The starting design was a 124-residue nanobody with no reliably predicted way of sitting on its target, a YCII-related domain-containing protein from the Terrabacteria group. All structures and shifts in binding described here were computed, not measured.

Target sequence: MKYLFLLYGTPLDEQSAEEQRETYTAYKAANEALAKAGVLIDCAPLQPVSASTTVQVRDGETLLTDGPAAEIKEHFGGYTLVECADLDEALRWAALMPAANGGSVEVRPLVPVEVPA

Starting nanobody: QVQLVESGGGLVQAGGSLRLSCAASRRTPKLYSMAWFRQAPGKEREFVAKIILSSGSTTYGDSVKGRFTISRDNAEYLVYLQMDSLKPEDTAVYYCAANAGATNDTDDAFFVYWGQGTQVTVSS

Predicted structure:
Amino acid sequence: MKYLFLLYGTPLDEQSAEEQRETYTAYKAANEALAKAGVLIDCAPLQPVSASTTVQVRDGETLLTDGPAAEIKEHFGGYTLVECADLDEALRWAALMPAANGGSVEVRPLVPVEVPA
Amino acid sequence: QVQLVESGGGLVQAGGSLRLSCAASRRTPKLYSMAWFRQAPGKEREFVAKIILSSGSTTYGDSVKGRFTISRDNAEYLVYLQMDSLKPEDTAVYYCAANAGATNDTDDAFFVYWGQGTQVTVSS
């Protein structure tokens, strides 16, 4: 089963250059451990929400708004996608992520969807 | 890169004591916990002890409870393993390990940084 980890922590633009390197190093190591265990599908850090743009189409008109589509609960900074046996295993891996230490990791199961050929 | 360096291993008679040290590199990201594992020849790697660096909370493997003490010196980026009442069964390579995530697991898969190990030999 596939699970998405939504990683919430201190935004990179609120960190010193040294802190950013430490954050990157910690996530790289955690994701390498997931890869070594064979559970890692994908991962990426995200730019701060200030770099986001929201697109809507209403009555045939394209609307562009700076910022995220929904209110920001916390500082969403990236994702990790895993495949493992069940939610209990996914939660064990999620706890390994640096965001679990002082921040938050939201674990969301993927809907198993087959795309028609 | 995070580097962990163990020291203090050696040969000791049964009933004796040793103190192992593990130094983490200064460029280490904020670590959550550090631990000791050991591996005897032909055996699987075994959890020995863990310390949570922020709180000082400790966890011990059943085979070493009451005989081994893990401790920290956060100002020097050091973790120690005091091994008392040593037995020949404690003979192994001892590894320092660490992680930055907040796992409570003691399985070695949940430790992302590892040292090269130091040999401890307990003679009868």
């Amino acid at each position: 089963m596939k699970y998405l980890f939504l990683l919430y922590g201190t935004p990179l633009d609120e960190q010193s250059a040294e802190e950013q390197r430490e954050t990157y190093t910690a996530y790289k190591a955690a994701n390498e451990a997931l890869a070594k265990a064979g559970v890692l599908i994908d991962c990426a850090p995200l730019q701060p929400v200030s770099a986001s743009t929201t697109v809507q189409v209403r009555d045939g008109e394209t609307l562009l708004t700076d910022g995220p589509a929904a209110e920001i609960k916390e500082h969403f900074g990236g994702y990790t996608l895993v495949e493992c046996a069940d939610l209990d295993e996914a939660l064990r891996w999620a706890a390994l992520m640096p965001a679990a230490n002082g921040g938050s990791v939201e674990v969301r199961p993927l809907v198993p969807v087959e795309v028609p050929a | 890169q995070v580097q962990l360096v163990e020291s203090g291993g050696g040969l000791v008679q049964a009933g004796g004591s040793l103190r192992l040290s593990c130094a983490a590199s200064r460029r280490t990201p904020k670590l959550y916990s550090m631990a000791w594992f050991r591996q005897a020849p032909g055996k699987e790697r075994e959890f020995v002890a863990k310390i949570i660096l922020s709180s000082g909370s400790t966890t011990y493997g059943d085979s070493v409870k009451g005989r081994f003490t893990i401790s920290r010196d956060n100002a020097e980026y050091l973790v120690y393993l005091q091994m008392d009442s040593l037995k020949p069964e404690d003979t192994a390579v001892y590894y320092c390990a660490a992680n930055a995530g907040a796992t409570n697991d003691t399985d070695d898969a949940f430790f992302v940084y590892w040292g090269q190990g130091t040999q401890v030999t307990v003679s009868s």

Residues are numbered sequentially along each chain, not by an antibody scheme. Each candidate was built from and compared with the template, the best design up to that point.

## Candidate 1

Val112→Ile, in CDR3, was a predicted regression from the template. It enlarged a branched hydrophobic side chain, but neither version had a dependable pose from which to read a cause.

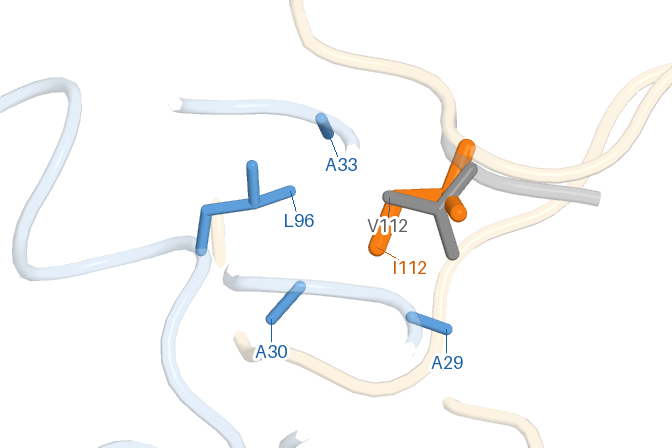
Val112→Ile is shown with the old side chain gray, the new one orange, and target Ala29, Ala30, Ala33 and Leu96 blue. Throughout, dashed lines are the polar contacts of just the one model drawn; the text goes by what most predictions agree on, which may be fewer bonds.

## Candidate 2

For Asn99→Arg, binding was expected to fall. A long, positive side chain replaced a small CDR3 amide, and the binder's placement remained uncertain.

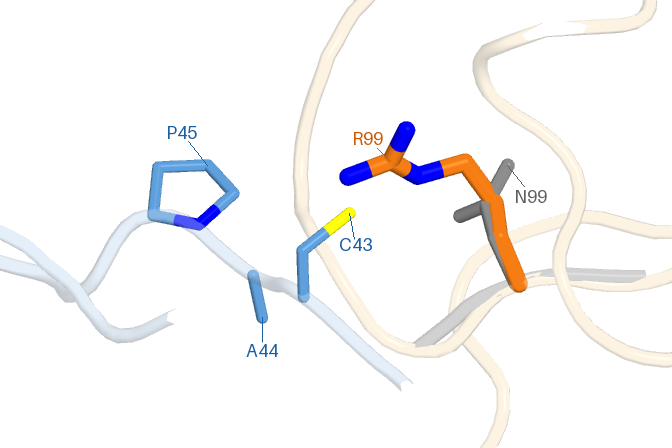
Asn99→Arg is shown with target Cys43, Ala44 and Pro45, the old binder laid onto the new pose.

## Candidate 3

Variant Thr103→Lys was modelled as a compromised binder. Adding length and positive charge at this CDR3 position produced no credible interface.

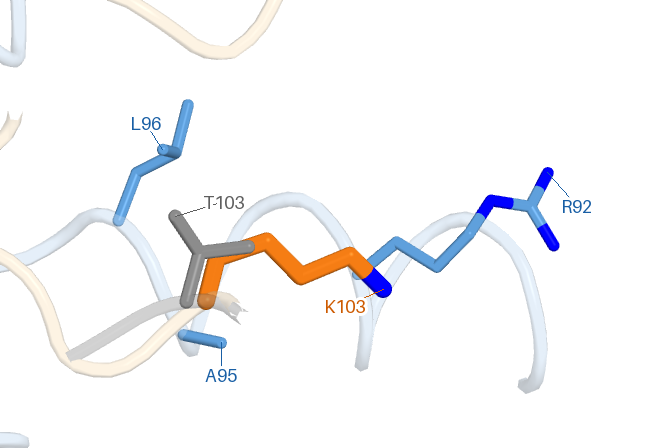
Thr103→Lys is shown with target Arg92, Ala95 and Leu96.

## Candidate 4

CDR1 was changed by Pro29→Tyr and Tyr32→Leu, and predicted binding was impaired. The pair removed proline's backbone constraint and relocated an aromatic ring, without settling the pose.

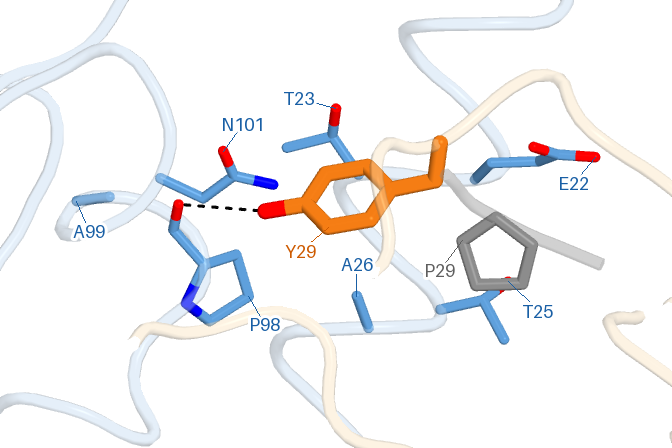
Pro29→Tyr is shown with target residues including Glu22, Ala26 and Asn101.

## Candidate 5

Introduced together, Ala109→Pro and Phe110→Ala lowered the predicted affinity. CDR3 gained a backbone restriction and lost an aromatic group, but no trustworthy contacts showed which mattered.

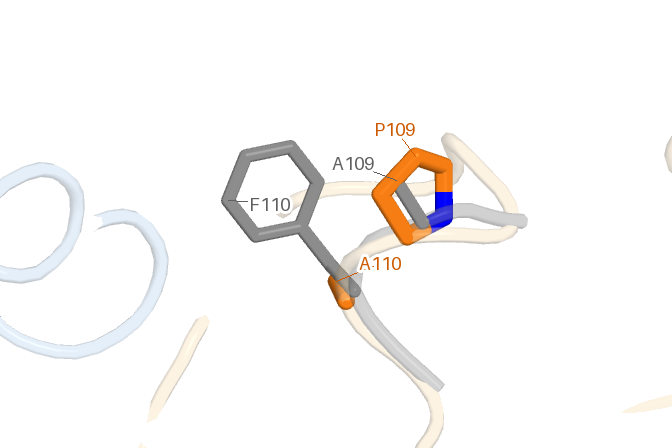
Ala109→Pro and Phe110→Ala are shown with the old binder laid onto the new pose.

## Candidate 6

For computed binding, Ala100→Leu with Ala102→Met was detrimental. Extra hydrophobic bulk in CDR3 left the placement unresolved, and the starting design remained the template.

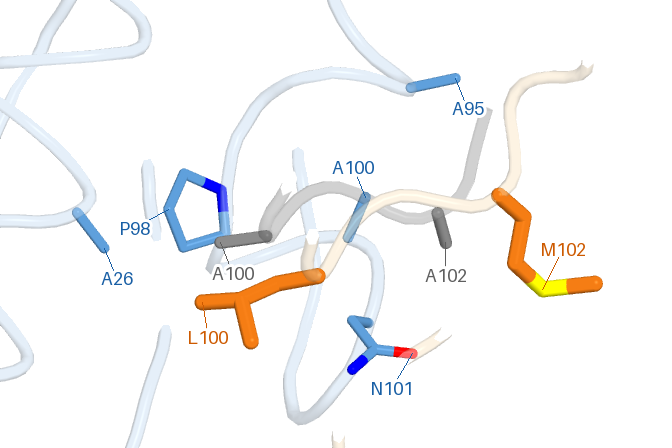
Ala100→Leu and Ala102→Met are shown with target Ala26, Ala95, Pro98, Ala100 and Asn101.

## Candidate 7

Ser55→Asp in CDR2 with Thr103→Ser in CDR3 was a large predicted improvement on the template. A defined pose emerged on a mostly helical patch of the target. Binder Ser103 lay against target Ala95 and Leu96, and its backbone hydrogen-bonded to that of Ala95. Binder Asp55 made no persistent target contact.

Losing threonine's methyl group may have let the backbones approach, although neither change was tested alone. Both were carried forward.

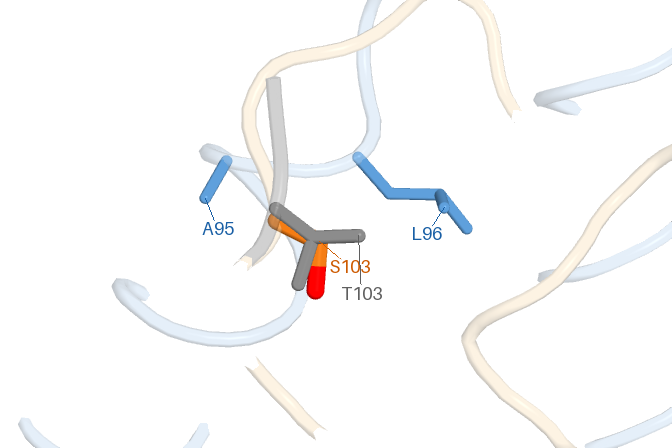
Thr103→Ser is shown with target Ala95 and Leu96.

## Candidate 8

For Asn104→Thr, binding was expected to rise. Neither side chain at this CDR3 position consistently met the target, so contacts did not explain the gain. Branched threonine may have influenced the loop's shape. The change joined the template.

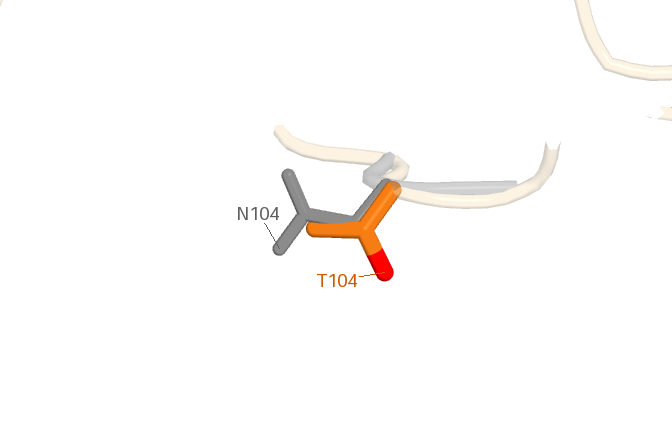
Asn104→Thr is shown with no target residue close enough to draw.

## Candidate 9

Variant Gly101→Leu was modelled as a severely compromised binder. In CDR3, the glycine had grazed target Ala95 through Pro98, as well as Asn101. With leucine, the defined pose disappeared. The loop probably ran too close to the target there to accommodate a bulky side chain.

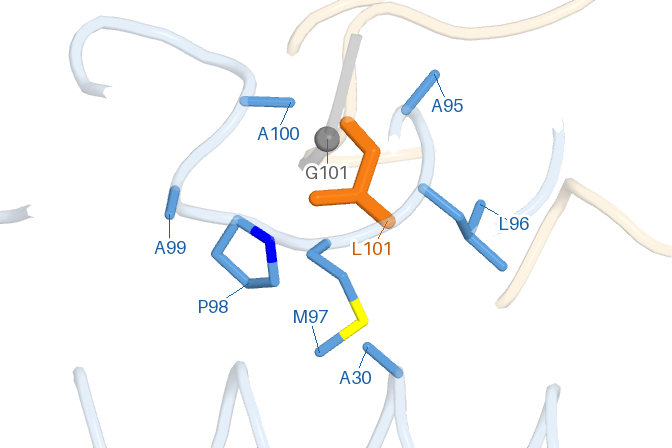
Gly101→Leu is laid onto the earlier pose, with target Ala30 and Ala95 through Ala100.

## Candidate 10

The binder was changed by Thr28→Gln in CDR1 and Phe110→Leu in CDR3, and a large predicted impairment followed. Thr28 had rested against and hydrogen-bonded to target Glu22, while Phe110 had lain against target Arg92 and Trp93. The candidate could not be placed reliably. A longer polar side chain may have misplaced the hydrogen bond, or leucine may have been a poor substitute for a flat ring.

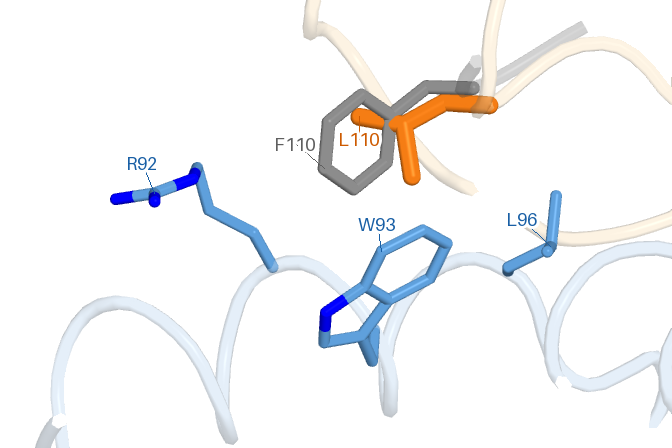
Phe110→Leu is shown with target Arg92, Trp93 and Leu96.

## Candidate 11

Introduced into CDR3, Ala100→Phe and Val112→Ala sharply reduced the predicted affinity. Binder Ala100 had made a backbone hydrogen bond to target Asn101, and Val112 had covered a hydrophobic patch formed by target Ala29, Ala30 and Leu96. No dependable pose remained. Crowding at the first position or lost packing at the second could have been responsible.

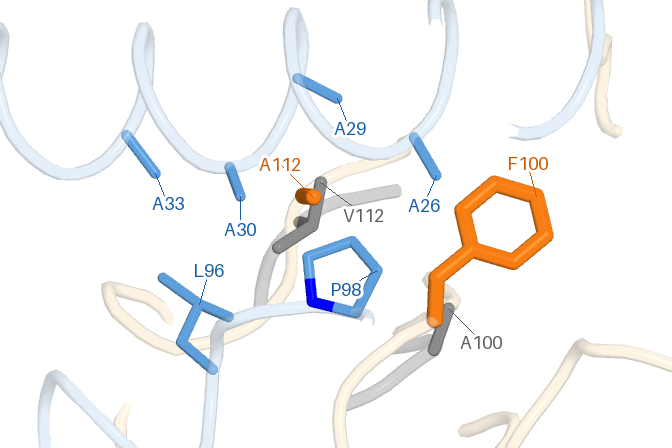
Ala100→Phe and Val112→Ala are shown with target residues including Ala29, Ala30, Leu96 and Pro98.

## Candidate 12

As far as predicted binding went, Phe110→Met was detrimental. Methionine still met target Arg92 and Trp93, but a flexible chain probably matched their flat guanidinium and indole groups less well than an aromatic ring had. Binder Asn99 and Ser103 also lost contact with target Leu96, though that need not have caused the decline.

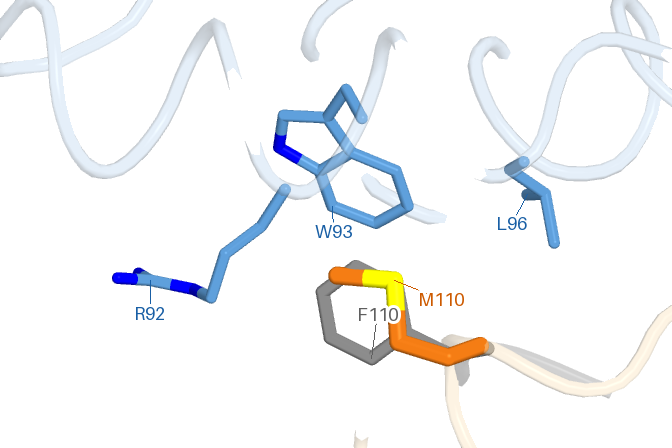
Phe110→Met is shown with target Arg92, Trp93 and Leu96.

## Candidate 13

Tyr113→Ser was a large predicted regression from the template. This CDR3 tyrosine had leaned on target Ala29, and without it the pose became uncertain. Alanine leaves a helix surface open to a broad ring, and serine was probably too small to cover it.

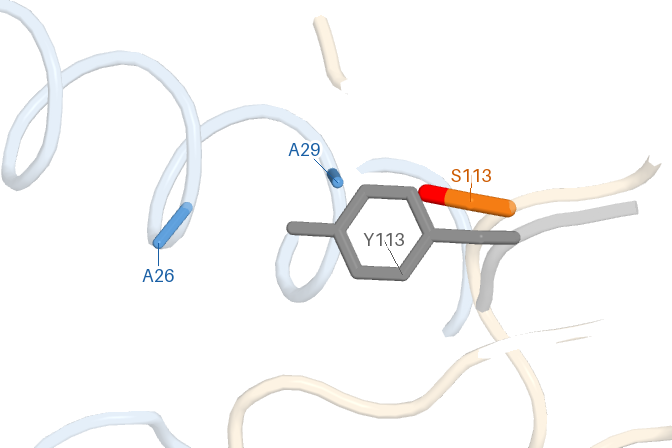
Tyr113→Ser is shown with target Ala26 and Ala29.

## Candidate 14

For Phe111→Val, binding was expected to strengthen. The CDR3 phenylalanine had made no lasting target contact, whereas valine brushed target Ala33. Target Leu96 also exchanged partners, gaining binder Phe110 and losing binder Asn99 and Ser103.

Those same losses had accompanied Phe110→Met, so they did not by themselves dictate the outcome. A smaller neighbor may have let the Phe110 ring settle more fully onto the target. Val111 was carried forward.

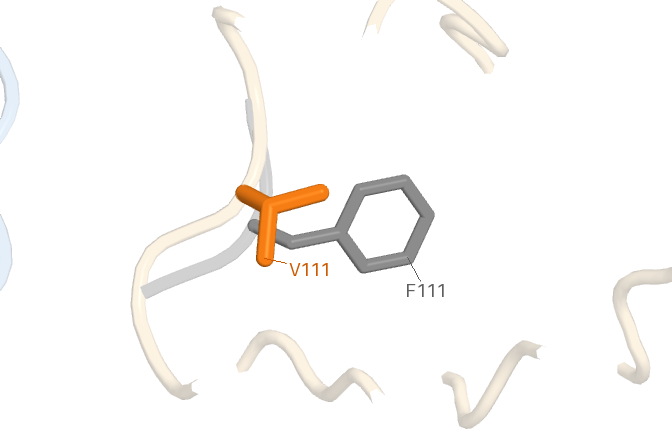
Phe111→Val is shown with no target residue close enough to draw.

## Candidate 15

Variant Tyr32→Phe was modelled as roughly equivalent to the template. Either CDR1 ring rested against target Asn101, suggesting that the hydroxyl contributed little. The template kept tyrosine.

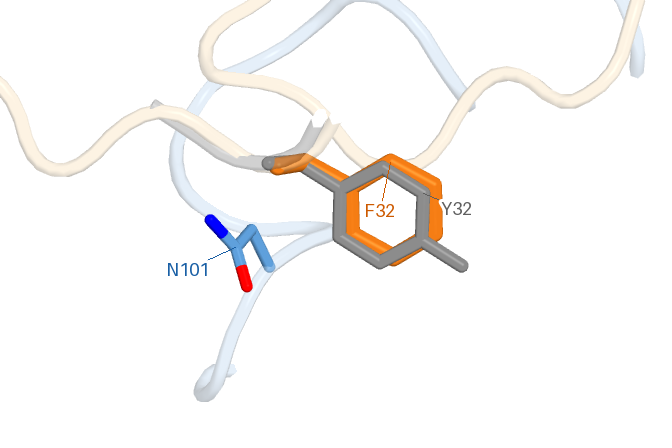
Tyr32→Phe is shown with target Asn101.

## Candidate 16

CDR3 was changed by Asp105→Asn, and predicted binding was greatly impaired. Aspartate had formed a salt bridge with target Arg92, whereas asparagine left no reliable pose. Because these side chains are nearly alike in size and shape, the result pointed to the negative charge as the important feature.

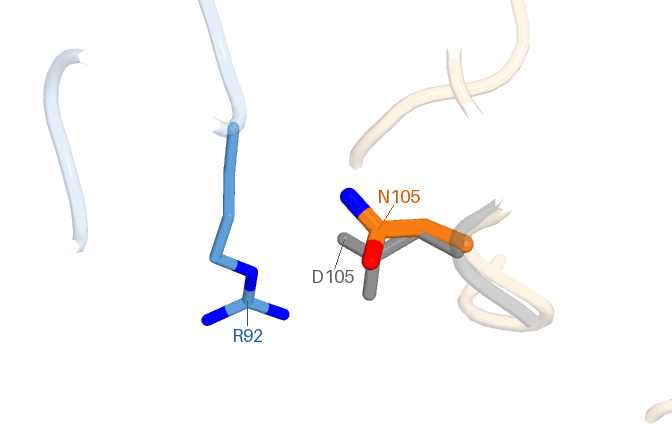
Asp105→Asn is laid onto the earlier pose, with target Arg92.

## Candidate 17

Introduced into CDR3, Ala109→Ser and Tyr113→Val gave a much lower predicted affinity. Binder Ala109 had only skimmed target Trp93, while Tyr113 had covered target Ala29. The pose again became uncertain. This agreed with a need for a large ring at position 113, although the added polarity at 109 could also have contributed.

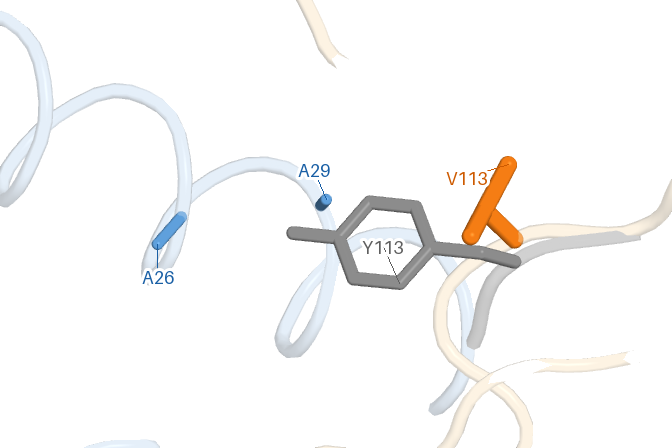
Tyr113→Val is laid onto the earlier pose, with target Ala26 and Ala29.

## The resulting design

Candidate 14 was the best overall, carrying Ser55→Asp, Thr103→Ser, Asn104→Thr and Phe111→Val. It was predicted to bind far better than the starting design, with moderate confidence in its interface.

Final sequence: QVQLVESGGGLVQAGGSLRLSCAASRRTPKLYSMAWFRQAPGKEREFVAKIILSDGSTTYGDSVKGRFTISRDNAEYLVYLQMDSLKPEDTAVYYCAANAGASTDTDDAFVVYWGQGTQVTVSS

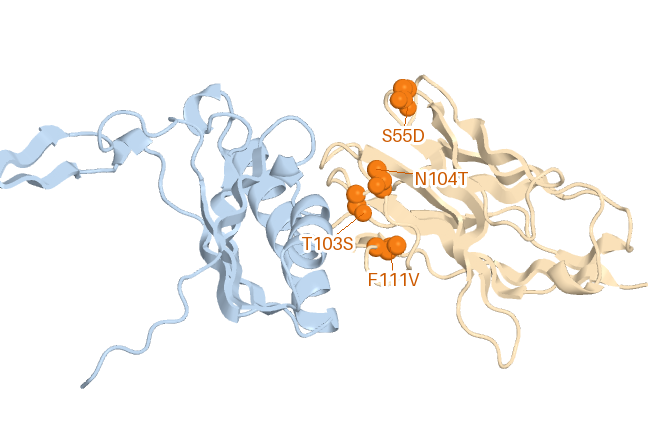
The final complex is shown with the target pale blue, the binder pale orange, and side chains that differ from the start as orange spheres.

The predictions favored an interface carried mainly by CDR3. Small residues at binder positions 100 to 103 appeared to suit a close approach, with backbone hydrogen bonds from Ala100 to target Asn101 and from Ala102 and Ser103 to target Ala95. Further along, they favored a negative charge at 105 opposite target Arg92, and an aromatic ring at 110 against target Arg92, Trp93 and Leu96. Valine suited position 112, over target Ala29, Ala30 and Leu96, and tyrosine suited 113, beside target Ala29. Threonine at 104 and valine at 111 were preferred despite little or no direct contact.

CDR1 completed the modelled interface. Binder Arg26 formed a salt bridge and Thr28 a hydrogen bond with target Glu22, binder Pro29 met target Ala26, and either tyrosine or phenylalanine served at binder position 32.

The predictions argued most clearly against adding bulk at binder position 101, neutralizing 105, or removing the rings at 110 and 113.